The target is a bacterial cytoplasmic protein.

Target sequence: MTTPDHIRAHRHSSNHREEILASAVCGCFYCISLFPPSKVKHWTDTWEDVGQTALCPECGIDAVIGSESGYPIRREFLEQMRSHWFG

Starting antibody Fv, with each chain numbered sequentially: VH: EVQLVESGGGLVKPGGSLRLSCAASGFTFDNSPMHWVRQTPEKRLEWVATIKAKGGITYFPDSVKGRFTISRDNAKNSLYLQMNSLRAEDTAVYYCARNAVGENYYGPGIMDVWGQGTTVTVSS VL: DIVMTQTPLSLSVTPGQPASISCKSSQRLLEYKGKIFLNWYLQKPGQSPQLLIYYASNRFSGVPDRFSGSGSGTDFTLKISRVEAEDVGVYYCMQANRPILTFGGGTKVEIK

Modelled complex:
């Protein structure tokens, strides 16, 4: 049985600074906002004084994935992720 | 230094309208989601609106959806609540609240700064 | 919407004695990256609410260590190990597991 994409995509929501910055578009699977990586102002999970995990610029949650992950950054996909990870 | 000040409360008849304002100072307003929370005469807290930091996304409970509108003017560090079709059950003290954002603590509904509140009374 | 039920509705506590407040959600609050989006607020007499606990168990800046939060699933608890006069007020839990935020009904803490 293959893990569904919206479950597998969660691996791309932490420690992903380089992936986020290389993405054309990012999305938040808590508040379902879409934004360019340039809007990300806050980071967490600091390593060597550099935050590695994006926080959503609209809601502040560490629930951000970028298009560089290879997953679709679309409302429908983000809503599937929200349903699984937040209920 | 960080401050939120509500204004615009008052006495209004059922069916009427009222616009509340919240002036923010001492922090970077456009980085923070903002909330309106009301406290009823029975001392219950009820969340009534959220607006995301850039203003494009809003949320409301069913009790006020369609009657209340939340907006912000980030250039003026101001948050607003437009209340229409007011009912007796909307009588409350209305607070604006900041949602924390930052590497030390963050998350939905972490309301780390509250205003002093403004009183809305809906009565015949 | 997730309904948050607090018990008791009120407590009368002798100074220096412990207090415990229960908050129960109508649905399981899911853990996200080790975080449960359940917060506690205190409203002291004549004041606005103030944040006390976030992520179910983390004390907000400046909150004394006599306050502790715990719980998971549907059952959450706020404990005050030794109640002081300044702890008087109404305590509210609140869930943010979904964008529709809901508060508990409040628990009033008084000094006996």
């Amino acid at each position: 049985m293959t893990t569904p994409d919206h479950i597998r995509a969660h691996r791309h929501s932490s420690n992903h600074r380089e992936e986020i910055l290389a993405s054309a578009v990012c999305g938040c699977f808590y508040c379902i906002s879409l934004f360019p990586p340039s809007k990300v102002k806050h980071w967490t999970d600091t390593w060597e004084d550099v935050g590695q995990t994006a926080l959503c610029p609209e809601c502040g949650i560490d629930a951000v994935i970028g298009s560089e992950s290879g997953y679709p950054i679309r409302r429908e996909f983000l809503e599937q992720m929200r349903s699984h990870w937040f209920g | 230094e960080v401050q939120l000040v509500e204004s615009g409360g008052g006495l209004v008849k059922p069916g009427g309208s009222l616009r509340l304002s919240c002036a923010a100072s001492g922090f970077t307003f456009d980085n923070s989601p903002m909330h309106w929370v009301r406290q009823t005469p029975e001392k219950r807290l009820e969340w009534v609106a959220t607006i995301k930091a850039k203003g494009g996304i809003t949320y409301f409970p069913d009790s006020v959806k369609g009657r209340f509108t939340i907006s912000r003017d980030n250039a003026k560090n101001s948050l607003y609540l437009q209340m229409n079709s007011l009912r007796a059950e909307d009588t409350a003290v209305y607070y604006c609240a900041r949602n924390a954002v930052g590497e030390n603590y963050y998350g939905p509904g972490i309301m780390d700064v509250w205003g002093q509140g403004t009183t809305v009374t809906v009565s015949s | 919407d997730i309904v948050m039920t607090q018990t008791p509705l009120s407590l009368s506590v002798t100074p220096g004695q412990p207090a415990s407040i229960s908050c129960k959600s109508s649905q399981r609050l899911l853990e996200y990256k080790g975080k449960i989006f359940l917060n506690w607020y205190l409203q002291k007499p004549g004041q606005s609410p103030q944040l006390l606990i976030y992520y179910a168990s983390n004390r907000f800046s400046g909150v004394p260590d006599r306050f502790s939060g715990s719980g998971s699933g549907t059952d959450f608890t706020l404990k005050i190990s030794r109640v002081e006069a300044e702890d008087v007020g109404v305590y509210y839990c609140m869930q943010a597991n979904r964008p529709i935020l809901t508060f508990g009904g409040g628990t009033k803490v008084e000094i006996k």

Every complex described here is modelled, and every outcome is predicted rather than measured.

Problem: How does heavy P33Q/P108A, in CDR-H1 and CDR-H3, compare with the start?

Solution: It ranks far worse, so the start remains the working design. Heavy P33 originally rests against target C59, and heavy P108 against target Y30 and I61. The prolines may supply both nonpolar surface and loop shape, but the mutant cannot be placed reliably, and neither replacement can be blamed alone.

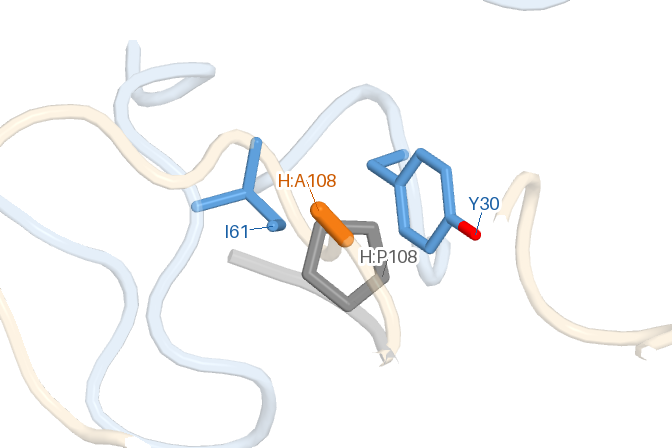
Heavy P108A is overlaid on the earlier pose near target Y30 and I61, with the old side chain gray, the new one orange and target residues blue. In every panel, a dashed line is a polar contact in that particular model; the description keeps to bonds found in a majority of the models.

Problem: What happens with heavy Y106H in CDR-H3 and light Y32L in CDR-L1?

Solution: Predicted affinity falls. In the working design, heavy Y106 contacts target T44, L55 and D62. Light Y32 nestles among target H10, F29, D62, A63, W85 and F86 and hydrogen-bonds to the D62 backbone. Leucine lacks the ring and hydroxyl that suit this site, a plausible cost, though the mutant's pose is uncertain and the histidine may also matter.

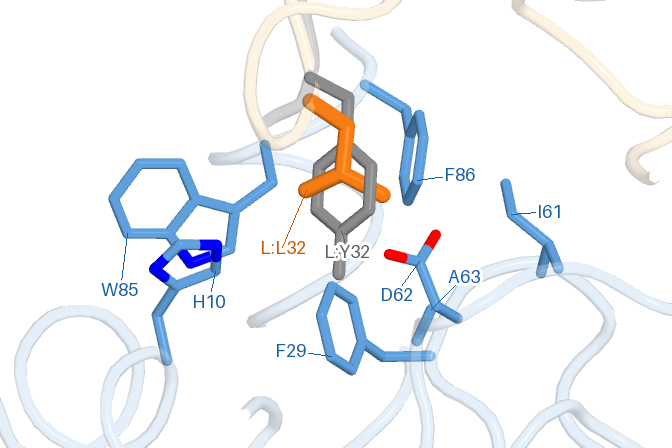
Light Y32L is shown among target H10, F29, D62, W85 and F86.

Problem: How does heavy A53R in CDR-H2 fare alongside light L30M in CDR-L1?

Solution: The mutant ranks about the same and is set aside. Arginine keeps a backbone hydrogen bond to target E58 and reaches target P57, while methionine covers target F86 as leucine does. Losses elsewhere, including heavy V101 against target H42, may offset the additions.

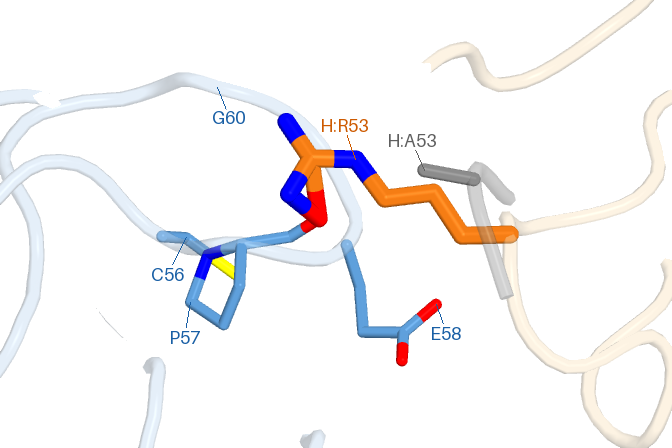
Heavy A53R is shown beside target P57 and E58.

Problem: What does heavy K54S/Y106P, in CDR-H2 and CDR-H3, do?

Solution: Predicted affinity rises sharply, and this becomes the working design. Serine keeps the backbone hydrogen bond to target E58 and adds one through its hydroxyl. Proline gives up target T44 but holds L55 and D62, and may stiffen the loop. Heavy D30 and N31 also gain hydrogen bonds to target K41. Either replacement, or both, could account for the gain.

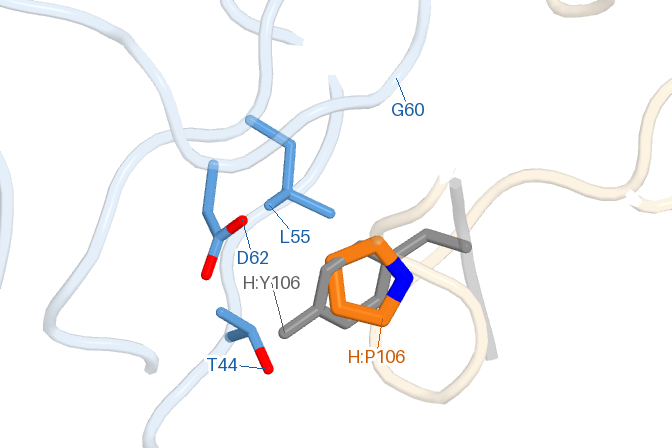
Heavy Y106P is shown with target T44, L55, G60 and D62.

Problem: What follows from heavy S54Y in CDR-H2?

Solution: Computed binding goes down, so serine stays. The ring lies against target P57 and E58, but the side-chain hydrogen bond to E58 disappears, as do the bonds from heavy D30 and N31 to target K41. A small polar group seems to suit this spot better.

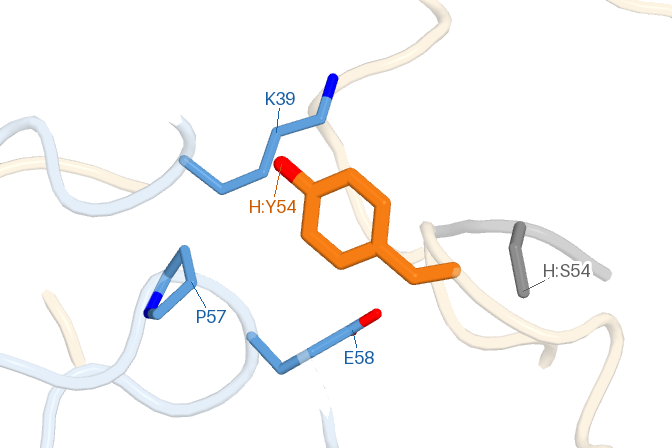
Heavy S54Y is shown near target K39, P57 and E58, with the old binder overlaid on the new pose.

Problem: Does light K35R, in CDR-L1, make a difference?

Solution: It ranks better and joins the working design. Both side chains form a salt bridge with target D62. Arginine's broad, flat charged group may meet the carboxylate more favorably, but the contacts alone do not explain the gain.

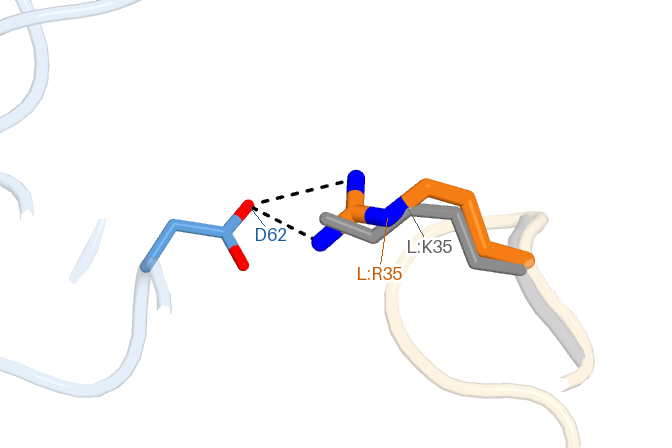
Light K35R is shown next to target D62.

Problem: What is the effect of light N97V in CDR-L3?

Solution: Predicted affinity is essentially unchanged, and asparagine is retained. Its hydrogen bond to the backbone of target F86 gives way to glancing contact with target Y30 and F86, suggesting that this bond contributes little overall.

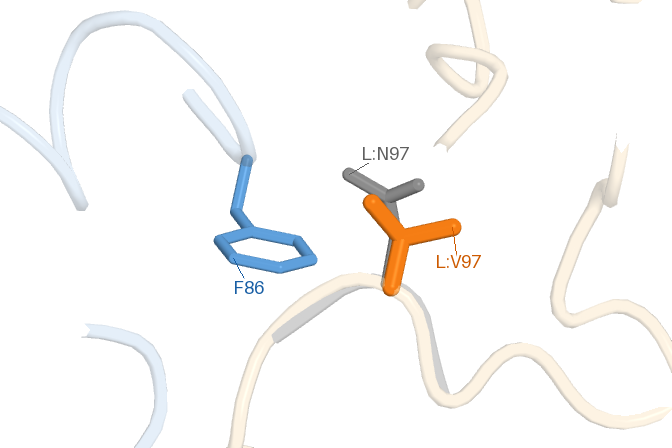
Light N97V is shown beside target F86.

Problem: How does heavy Y59V in CDR-H2 combine with light R35Y in CDR-L1?

Solution: Computed binding goes down steeply, and both are dropped. Heavy Y59 only grazes target C31 here, and valine makes no lasting contact. Light Y35 is uncharged and cannot keep the salt bridge to target D62. That loss is a likely contributor, though the pair does not isolate it.

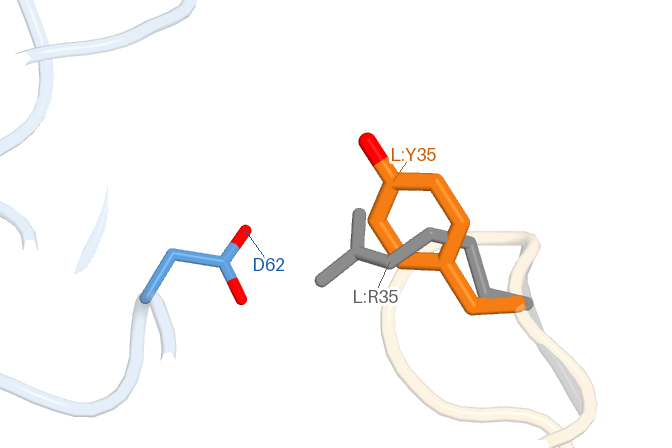
Light R35Y is shown with target D62.

Problem: Where does heavy N31Y, in CDR-H1, rank?

Solution: It ranks about level with the working design, which stands. Tyrosine trades a hydrogen bond to target K41 for packing against it and still touches target H42, apparently an even exchange.

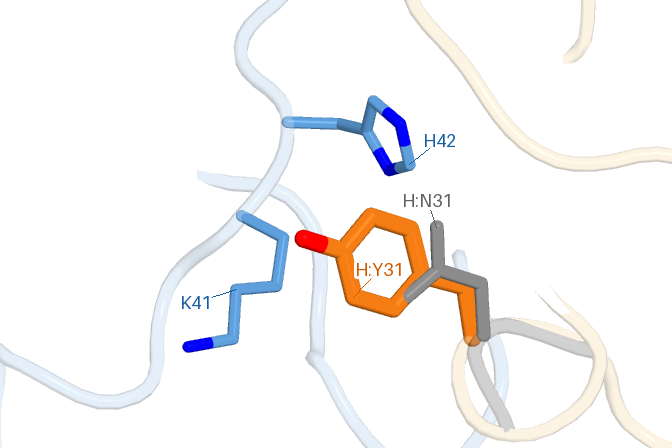
Heavy N31Y is shown beside target K41 and H42.

Problem: How does heavy S54Y fare now that light R35 is present?

Solution: Predicted affinity is again lower, and serine remains. This time tyrosine hydrogen-bonds to target K41 and lies against K41, P57 and E58. Yet serine's hydroxyl bond to target E58 and the heavy D30 bond to target K41 are again missing, and the new contacts appear not to compensate.

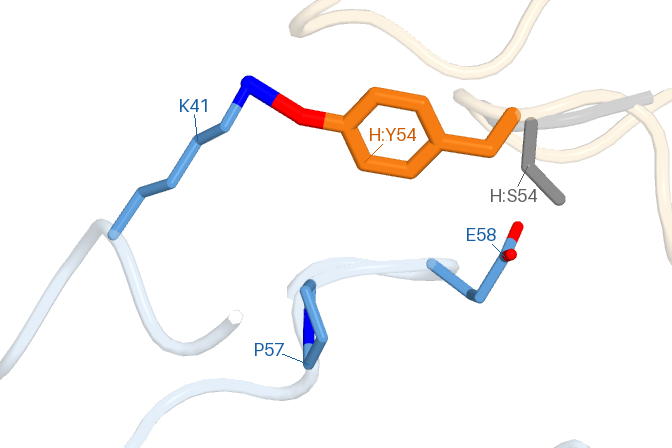
Heavy S54Y is shown with target K41, P57 and E58.

Problem: What does heavy A53L do in CDR-H2?

Solution: It ranks worse and is not kept. Leucine preserves alanine's contacts with target E58, but heavy D30, N31 and P106 lose theirs with target K41, H42 and L55, respectively. Since arginine is tolerated here in a paired mutant, leucine's branched shape may matter more than size alone.

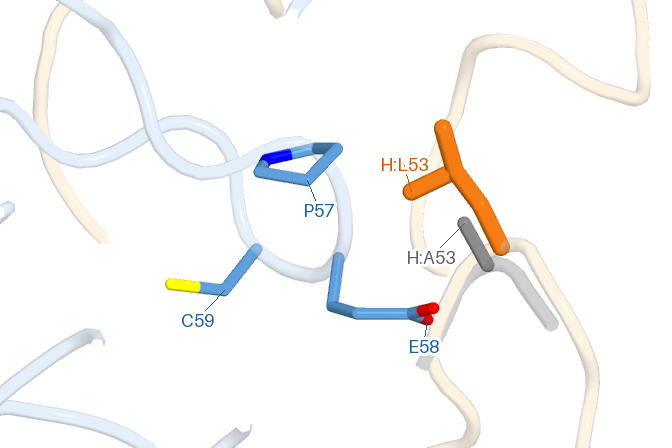
Heavy A53L is shown near target P57, E58 and C59.

Problem: What comes of heavy G102Y in CDR-H3?

Solution: Predicted affinity falls, so glycine stays. Glycine only brushes target H42 and L55, whereas tyrosine hydrogen-bonds to the backbone of target E58 and C59 and presses against C59 and G60. Meanwhile heavy D30, N31 and P33 lose contacts, suggesting that the ring gains its place at the expense of CDR-H1.

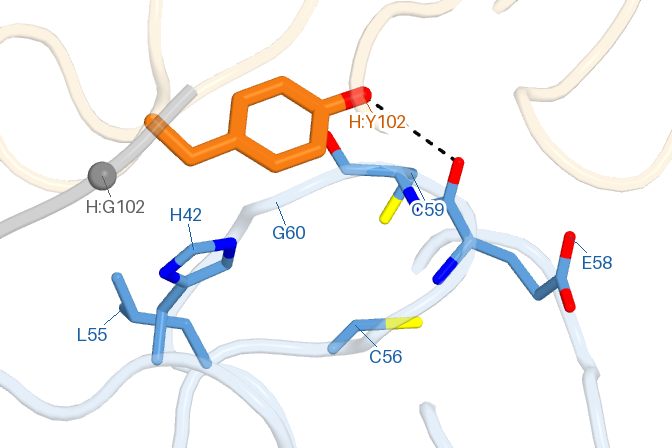
Heavy G102Y is shown among target H42, L55, E58, C59 and G60.

Problem: How does the design respond to heavy K52G in CDR-H2?

Solution: Computed binding goes up greatly, making this the working design. Lysine lies against target E58 and C59, while glycine hardly reaches E58. However, the heavy G56 backbone now hydrogen-bonds to target E58, and heavy Y59 settles against target C31 and bonds to target R82. Removing the long side chain probably lets its neighbors approach more closely.

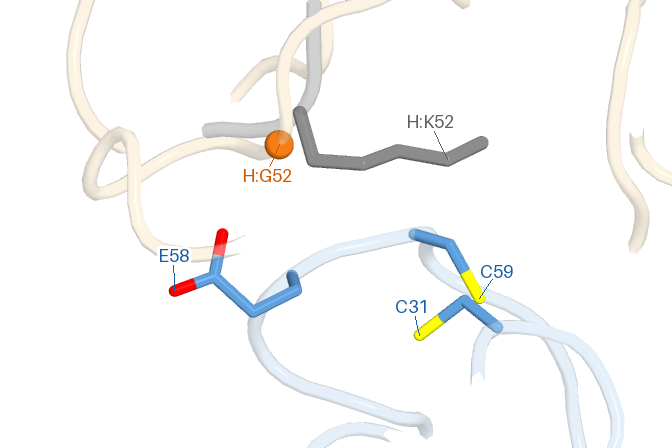
Heavy K52G is shown with target C31, E58 and C59.

Problem: What about heavy P108W in CDR-H3 together with light L30F in CDR-L1?

Solution: The pair ranks worse and is discarded. Tryptophan keeps target Y30 and I61 and adds C59, while phenylalanine keeps target F86 and adds G87. These contacts do not explain the decline, although crowding or altered loop shape could.

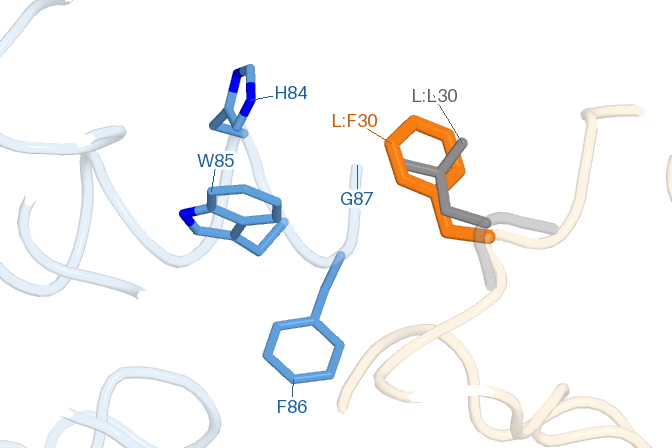
Light L30F is shown beside target H84, W85, F86 and G87.

Problem: How does heavy G52S/V101A, in CDR-H2 and CDR-H3, compare?

Solution: Predicted affinity is lower, leaving the working design unchanged. Serine hydrogen-bonds to target E58, but heavy A53 and G56 lose backbone bonds to that residue, and heavy Y59 loses its bond to target R82. Alanine also fails to maintain valine's contact with target H42. Either replacement could be responsible.

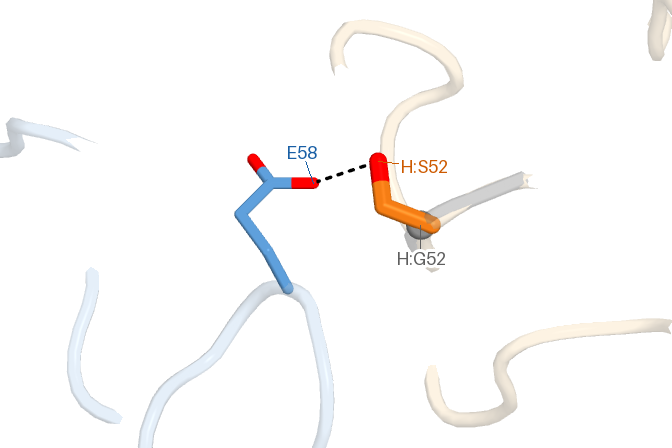
Heavy G52S is shown next to target E58.

The best design overall carries heavy K52G/K54S/Y106P and light K35R. It ranks far better than the start, and its interface is predicted with confidence.

Final sequence: VH: EVQLVESGGGLVKPGGSLRLSCAASGFTFDNSPMHWVRQTPEKRLEWVATIGASGGITYFPDSVKGRFTISRDNAKNSLYLQMNSLRAEDTAVYYCARNAVGENYPGPGIMDVWGQGTTVTVSS VL: DIVMTQTPLSLSVTPGQPASISCKSSQRLLEYKGRIFLNWYLQKPGQSPQLLIYYASNRFSGVPDRFSGSGSGTDFTLKISRVEAEDVGVYYCMQANRPILTFGGGTKVEIK

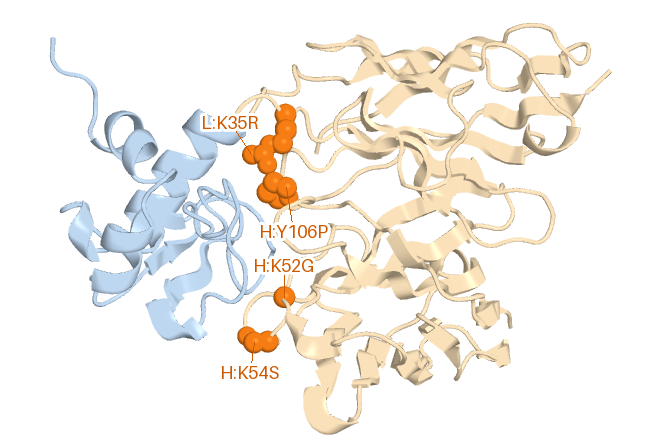
The final complex is shown with the target pale blue, the binder pale orange and side chains that differ from the start as orange spheres.

Around target E58, the predictions favor a compact CDR-H2: glycine at heavy 52, alanine at heavy 53 and serine at heavy 54, so that backbone groups and a short hydroxyl supply the hydrogen bonds. At target D62 they favor positive charge, from light K33 and preferably arginine at light 35.

Packing in the best model comes from heavy P33, V101, P106 and P108 against target C59, H42, L55, Y30 and I61, and from light L30 and Y32 around target F86. These binder positions are changed only in pairs, so their individual needs are less certain.

The predictions argue against tyrosine at heavy 54 or 102 and leucine at heavy 53 and, more tentatively, against removing the charge at light 35 or the ring at light 32. On this target, a larger side chain often adds contacts of its own while costing those of its neighbors.